User: The target is a VapC family toxin from a type II toxin-antitoxin system in Pseudomonadota, and the binder is a 65-residue minibinder.

Target: MLKMTSKAILDTHTFLWFVGGNKAELNQKNISDIEQYANNHSLYLSAISLWEISMLAKKGRITLEIPCLKWIDQAPQMPGLELVPLTPAIAVESAFLPGDFHGDPTDRMIVATARVIQATLITRDVKIINYGQQGYMQTAPL

Starting binder: QKIAKFEFLLRIYKRLQKPSSDASPEELEKLRWKLPRFILRFGMGRPDEDDEDDVEEALRFLRRQ

The predicted pose of the binder on its target:
Amino acid sequence: MLKMTSKAILDTHTFLWFVGGNKAELNQKNISDIEQYANNHSLYLSAISLWEISMLAKKGRITLEIPCLKWIDQAPQMPGLELVPLTPAIAVESAFLPGDFHGDPTDRMIVATARVIQATLITRDVKIINYGQQGYMQTAPL
Amino acid sequence: QKIAKFEFLLRIYKRLQKPSSDASPEELEKLRWKLPRFILRFGMGRPDEDDEDDVEEALRFLRRQ
Repeated sequence: MLKMTSKAILDTHTFLWFVGGNKAELNQKNISDIEQYANNHSLYLSAISLWEISMLAKKGRITLEIPCLKWIDQAPQMPGLELVPLTPAIAVESAFLPGDFHGDPTDRMIVATARVIQATLITRDVKIINYGQQGYMQTAPL
Repeated sequence: QKIAKFEFLLRIYKRLQKPSSDASPEELEKLRWKLPRFILRFGMGRPDEDDEDDVEEALRFLRRQ
């Protein structure tokens, strides 16, 4: 499995930590690796993460001090980041993931996105890391 | 008030996307790289201590044009 594959995708919390400058959650190597992918125009975010962020804001789990849609409109416009829609292929893949993946529906969609675009998923989620260790995808644990 | 400043920051960023014959490409790339995350941090209520300095640097850059 290739560690620094040509593409990386962030899960929802990693994206929030990165854009929010959360140095308690991301060390300098984490930040530098993510910035390297962005510099190569090979950093990705699933559209389902935008939905997750919106739900977190609705529930008060994160704070947005401007209207949610204005923030969400700008989030995928970072240089070097590409938003990946929920395509038919990704939707089907999320339902038919190989092995025993026990993540919730949004985890399944993000994992499926990573698999379909052949990107390394940068994550702290233990369930996803274990799935990658079984050979079903590439992960870069935080 | 927060909405107006957020949109002001976006306008600064948009102007930095325009070509400049007077600036080093490296200086422009640093500003273009830093501002999108500062804008998102501002919208989250989490501006970095350096964010205002970076905004002022971008404004000084644009005024030199």

Where do they meet?

Advisor: The target offers a greasy patch around F18, V19, W71, M78 and P79, bordered by charged E35, E65 and K70. The binder's first helix lies by target K70 and Q74, while its second crosses the patch. All structures and binding changes here are computed, with none confirmed by measurement.

User: Binder I3 rests against target P67 and K70, P36 against M78 and P79, and G43 shares a backbone hydrogen bond with E65. With I3→E, P36→K and G43→A, would the hold be firmer?

Advisor: Yes, it is predicted to be firmer, and this mutant becomes the current lead. E3 adds a salt bridge to target K70, K36 hydrogen-bonds to Q74, and A43 keeps the backbone bond while touching I66. Binder E29 also gains a hydrogen bond to target H41. Any of these could contribute.

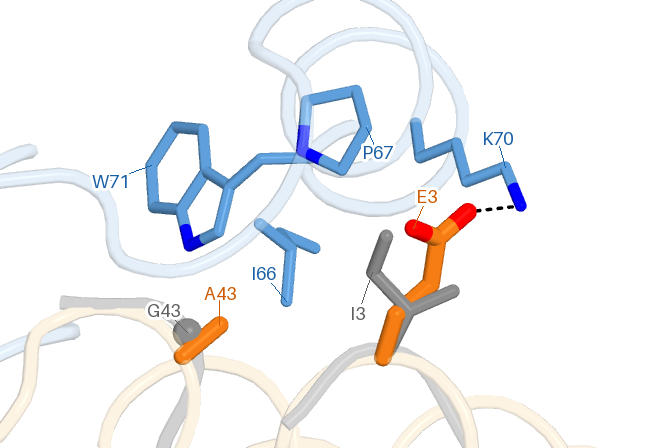
G43→A and I3→E beside target I66, P67, K70 and W71, with old side chains gray, new ones orange and target residues blue. Dashes in these pictures mark polar contacts in a single prediction; the description keeps to bonds found in a majority of the models.

User: Binder E3 pairs with target K70, Y13 bonds to the backbone of Q77, and R41 lies over G20 and G21. Would E3→I, Y13→N and R41→T improve the binder?

Advisor: Probably not; it looks worse. T41 finds the backbone of target V19, but I3 loses K70 and N13 has no lasting contact. The missing charge pair is one plausible cost.

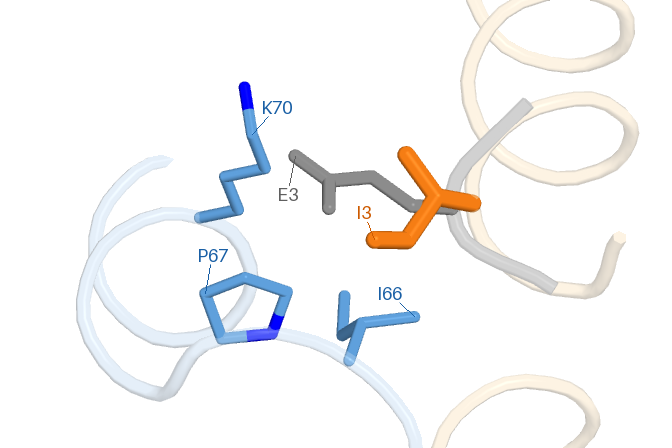
E3→I beside target I66, P67 and K70.

User: Binder F6 touches target I66, K70 and Q74; W33 covers F18, A38, M78 and P79; M44 meets G20 and W71. Do F6→D, W33→Y and M44→S weaken the hold?

Advisor: Yes, the predicted hold falls sharply, and no reliable pose emerges. Replacing two hydrophobic side chains with small polar ones likely strips away important packing.

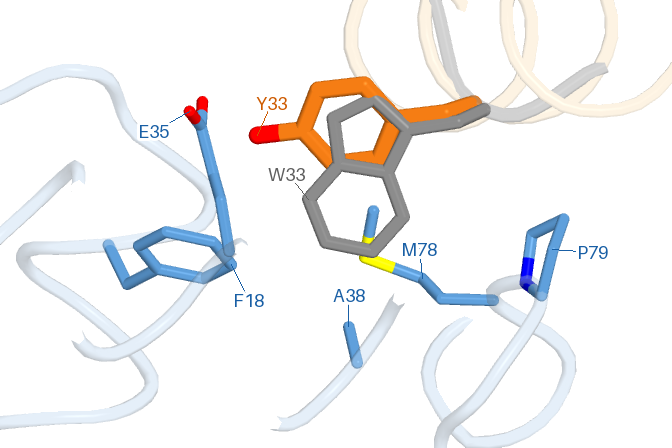
W33→Y, overlaid on the lead's pose, near target F18, M78 and P79.

User: If the only differences were Y13→F, R41→E and M44→L, at the binder's contacts with target Q77, G20/G21 and G20/W71 respectively, would binding stay the same?

Advisor: No, it is predicted to drop steeply. F13 trades a hydrogen bond for contact with target P79, E41 loses G21, and L44 keeps only W71. The charge reversal or thinner coverage of this glycine stretch may be responsible.

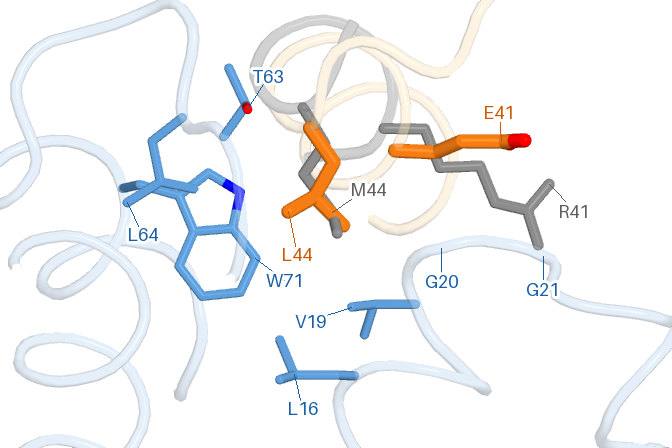
M44→L and R41→E near target G20, G21 and W71.

User: Binder F6 sits on target I66, K70 and Q74, W33 is on the greasy patch, and R37 grazes V19, E35 and M78. Would F6→L, W33→R and R37→H grip more firmly?

Advisor: No, the modelled grip is weaker. R33 forms a salt bridge with target E35 and H37 hydrogen-bonds to it, but L6 loses Q74 and binder E3 loses its packing. New polar bonds apparently fail to make up for two aromatic side chains.

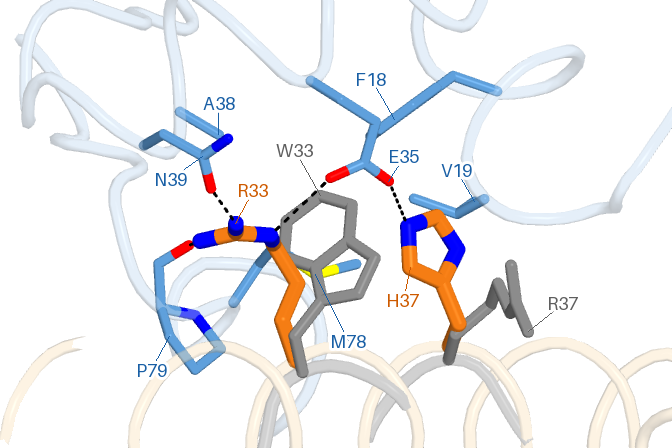
W33→R and R37→H near target F18, E35, N39 and M78.

User: Binder K30 has no regular partner, while W33 touches target F18, A38, M78 and P79. Would K30→W and W33→F make a better binder?

Advisor: Probably, yes, and this becomes the current lead. F33 retains those contacts, both new rings touch target E35, and binder R37 regains F18. A smaller ring seems sufficient for the patch, with W30 extending the covered surface, though their effects can't be separated.

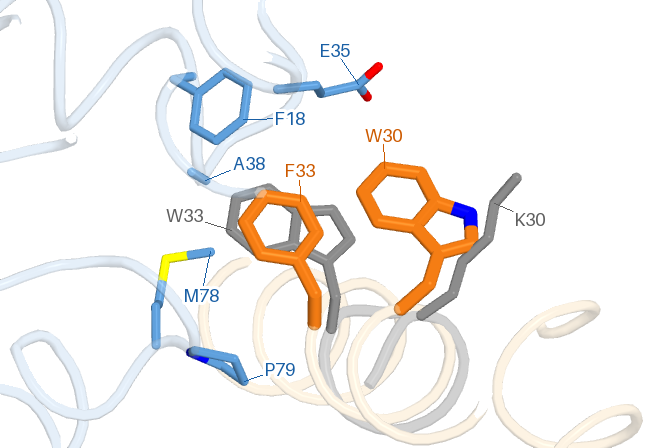
W33→F and K30→W near target F18, E35, M78 and P79.

User: Binder E3 bridges to target K70, R32 brushes P79, and M44 lies against G20 and W71. Do E3→D, R32→S and M44→D reduce the hold?

Advisor: Yes, heavily in the prediction, which yields no dependable pose. D44 would put a charge against the target's W71 ring, a likely penalty, and the shorter D3 may reach K70 poorly.

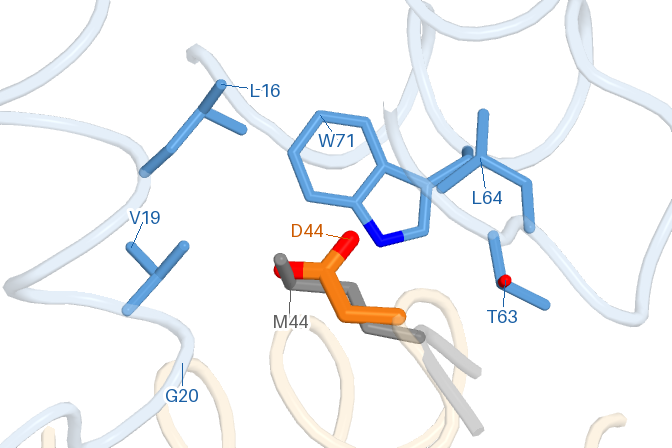
M44→D, overlaid on the lead's pose, near target V19, G20 and W71.

User: Binder R32 skims target P79. In the loop after the second helix, R46 bonds to the backbone of target G20 and P47 makes no stable contact. With R32→Q, R46→L and P47→A, would binding be unchanged?

Advisor: No, it is predicted to increase, making this the current lead. L46 packs against target G20, while Q32 and A47 contribute little directly. Binder R41 now bonds to the backbone of target F18 and touches V19 and G21. The altered loop may help it settle there.

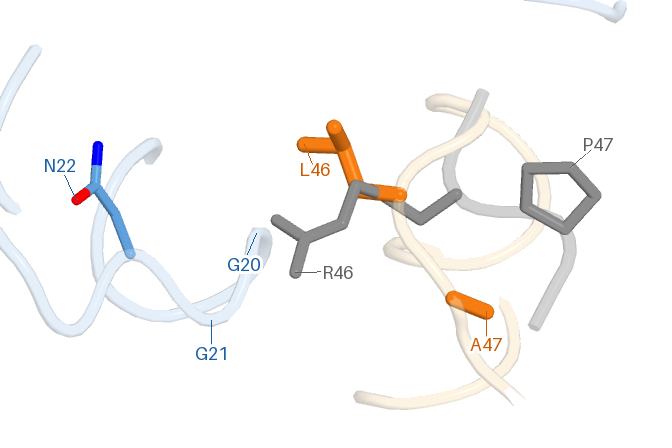
R46→L and P47→A near target G20, G21 and N22.

User: Binder E3 pairs with target K70, F33 covers the greasy patch, and A43 meets E65 and I66. Would E3→K, F33→E and A43→P hold more firmly?

Advisor: No, the predicted hold is far weaker, with no trustworthy pose. Each swap is suspect: K3 faces another positive charge, E33 brings an acid to a hydrophobic surface, and proline distorts helices and cannot donate a backbone hydrogen bond.

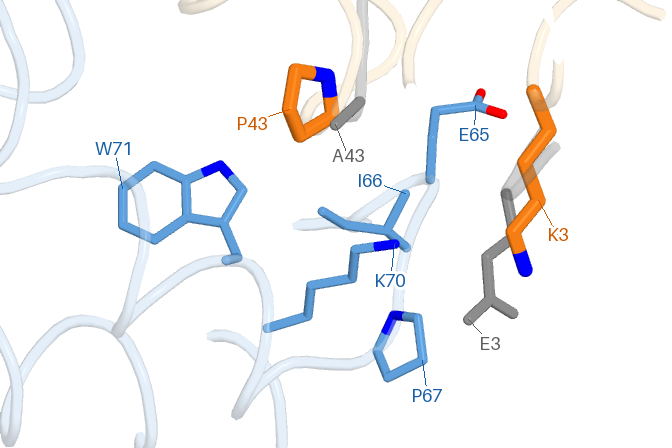
A43→P and E3→K near target E65, I66 and K70.

User: Binder I12 has no steady partner, R37 touches target F18 and M78 and bridges to E35, and R41 bonds to the F18 and V19 backbone. Would I12→Q, R37→K and R41→K be an improvement?

Advisor: Probably not; it looks unchanged, so the lead stays. Q12 remains out of contact, and K37 preserves the salt bridge and packing. K41 touches only target G20, suggesting that arginine's backbone bonds are dispensable, at least in this combination.

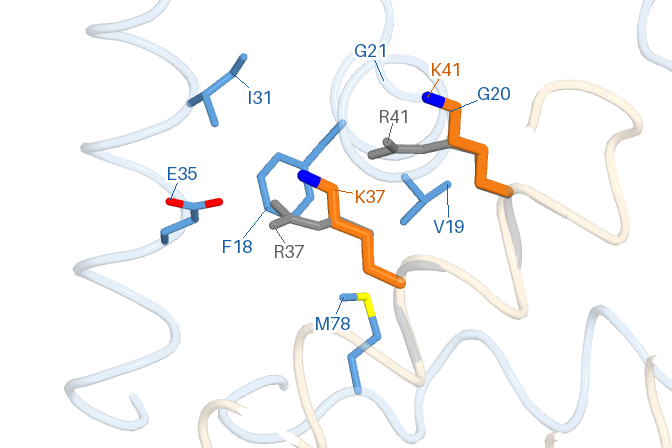
R37→K and R41→K near target F18, V19, G20 and E35.

User: Binder K2 forms a salt bridge with target E65, A43 sits by E65 and I66, and L46 covers G20. Do K2→I, A43→R and L46→M loosen the hold?

Advisor: Yes, the computed hold is much reduced, and the pose is uncertain. I2 cannot form the salt bridge, and arginine may be too bulky where the two backbones approach closely.

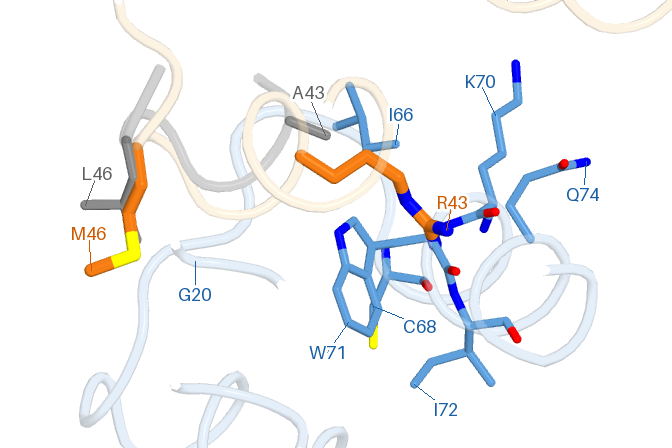
A43→R and L46→M, overlaid on the lead's pose, near target G20, I66 and W71.

User: Binder Y13 now just grazes target Q77 and P79, E29 bonds to H41, and R37 bridges to E35. Would Y13→F, E29→D and R37→A leave binding the same?

Advisor: No, it is expected to decrease. F13 rests on target P79, but D29 loses the hydrogen bond and A37 loses the salt bridge and most packing. Both seem too short. Binder R41 also gives up several contacts.

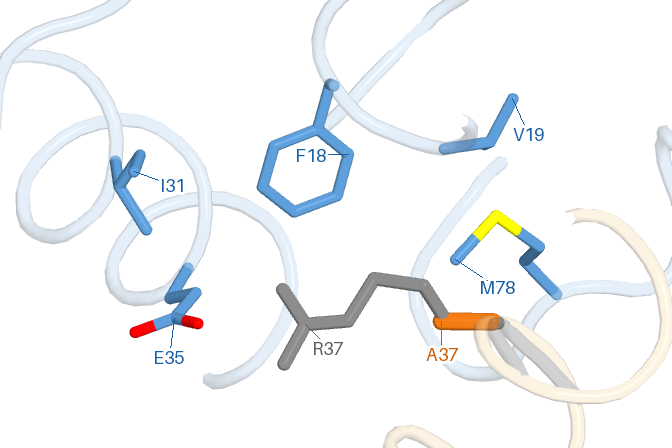
R37→A near target F18, V19, E35 and M78.

User: Binder Q32 brushes target P79, K36 bonds to Q74, and R41 spans F18 to G21. Would Q32→F, K36→L and R41→F tighten the grip?

Advisor: No, the predicted grip is much looser. F32 still scarcely reaches the target, L36 packs against Q77 and M78 without the Q74 bond, and F41 keeps only G20. Binder R37 also loses its bridge to target E35. The added hydrophobic groups appear to cost polar bonds without gaining packing.

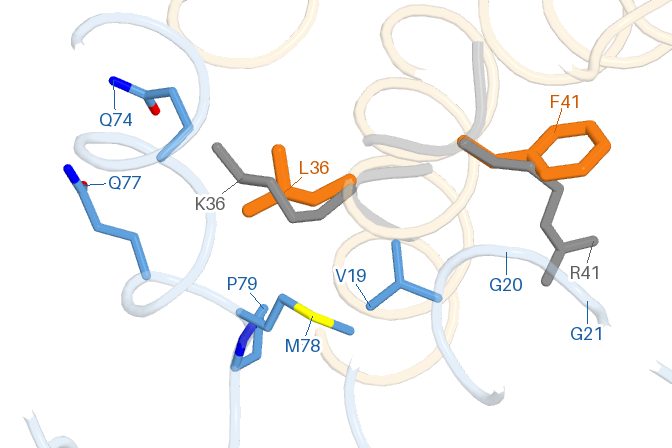
R41→F and K36→L near target G20, Q74, Q77 and M78.

User: Binder E3 touches target P67 and K70, G45 lies at the edge of E65, and L46 rests on G20. Would E3→Y, G45→D and L46→F help?

Advisor: Probably not; it looks far worse, and no convincing pose is found. Y3 gives up the charge pair, while D45 may stiffen the loop and repel target E65.

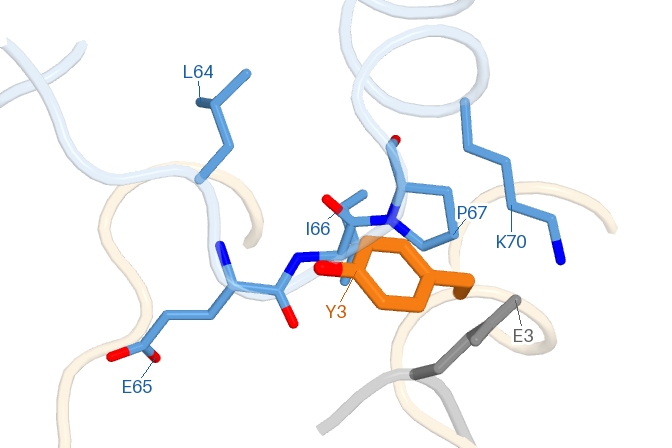
E3→Y, overlaid on the lead's pose, near target E65, P67 and K70.

User: Binder F6 lies against target I66 and K70, L10 against Q74, and R41 along F18 to G21. Do F6→Y, L10→S and R41→N reduce the hold?

Advisor: Yes, the modelled hold drops greatly. N41 bonds to the backbone of target V19 and G20, but Y6 keeps only I66, S10 loses contact, and binder E3 loses its packing. The first helix probably sits less snugly.

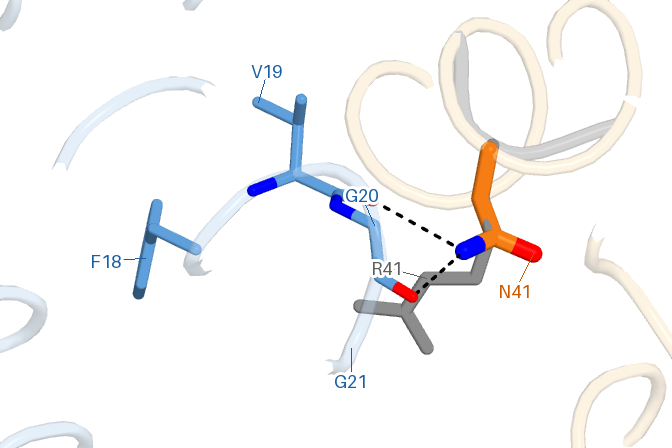
R41→N beside target F18, V19, G20 and G21.

User: Binder R37 bridges to target E35, and F42 makes only slight contact with E65. With just R37→K and F42→D, would binding stay the same?

Advisor: No, a large decrease is predicted. K37 keeps the bridge and was tolerated earlier, so suspicion falls on D42. It hardly touches the target, yet binder K2 loses its salt bridge to target E65. An acid near E65 may be unfavorable, or the phenylalanine may support the binder's fold.

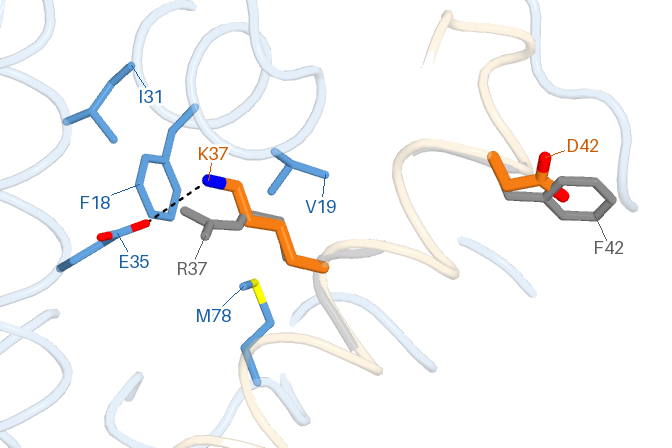
R37→K and F42→D, with target F18, V19, E35 and M78 drawn.

User: Which design comes out best?

Advisor: The lead carrying I3→E, K30→W, R32→Q, W33→F, P36→K, G43→A, R46→L and P47→A. It is predicted to bind far better than the start, with a confidently modelled interface.

Final binder: QKEAKFEFLLRIYKRLQKPSSDASPEELEWLQFKLKRFILRFAMGLADEDDEDDVEEALRFLRRQ

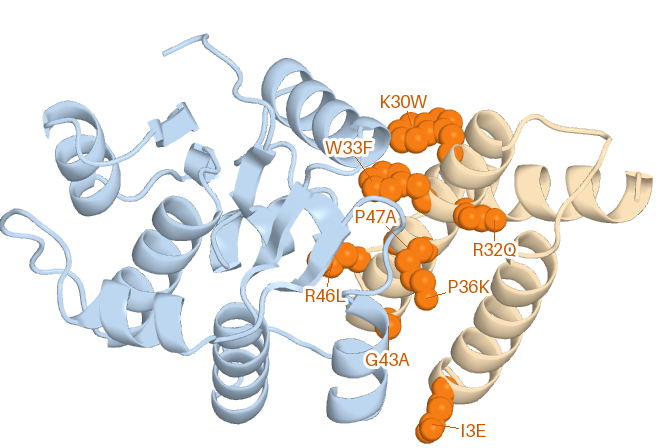
The whole final complex, with the target pale blue, the binder pale orange and changed side chains as orange spheres.

User: What does this target want from a binder?

Advisor: The predictions favor a hydrophobic center: an aromatic at binder 33 over target F18, M78 and P79, and L40, never swapped, against V19 and W71. Binder M44 and L46 cover target G20, W30 lies on E35, and F6 and L10 seat the first helix by I66 and Q74.

Around that, they favor long, complementary polar side chains: binder K2 for target E65, E3 and E7 for K70, E29 for H41, K36 for Q74, and arginine or lysine at binder 37 for E35. Binder 41 also does best with arginine or lysine, and 43 with a small residue that preserves the backbone bond to target E65.

They disfavor charges or small polar residues at binder 6, 33 and 44, acids at 41, 42 and 45, proline or bulk at 43, and shortened polar partners. Since the swaps come in groups, these are inferences about each position.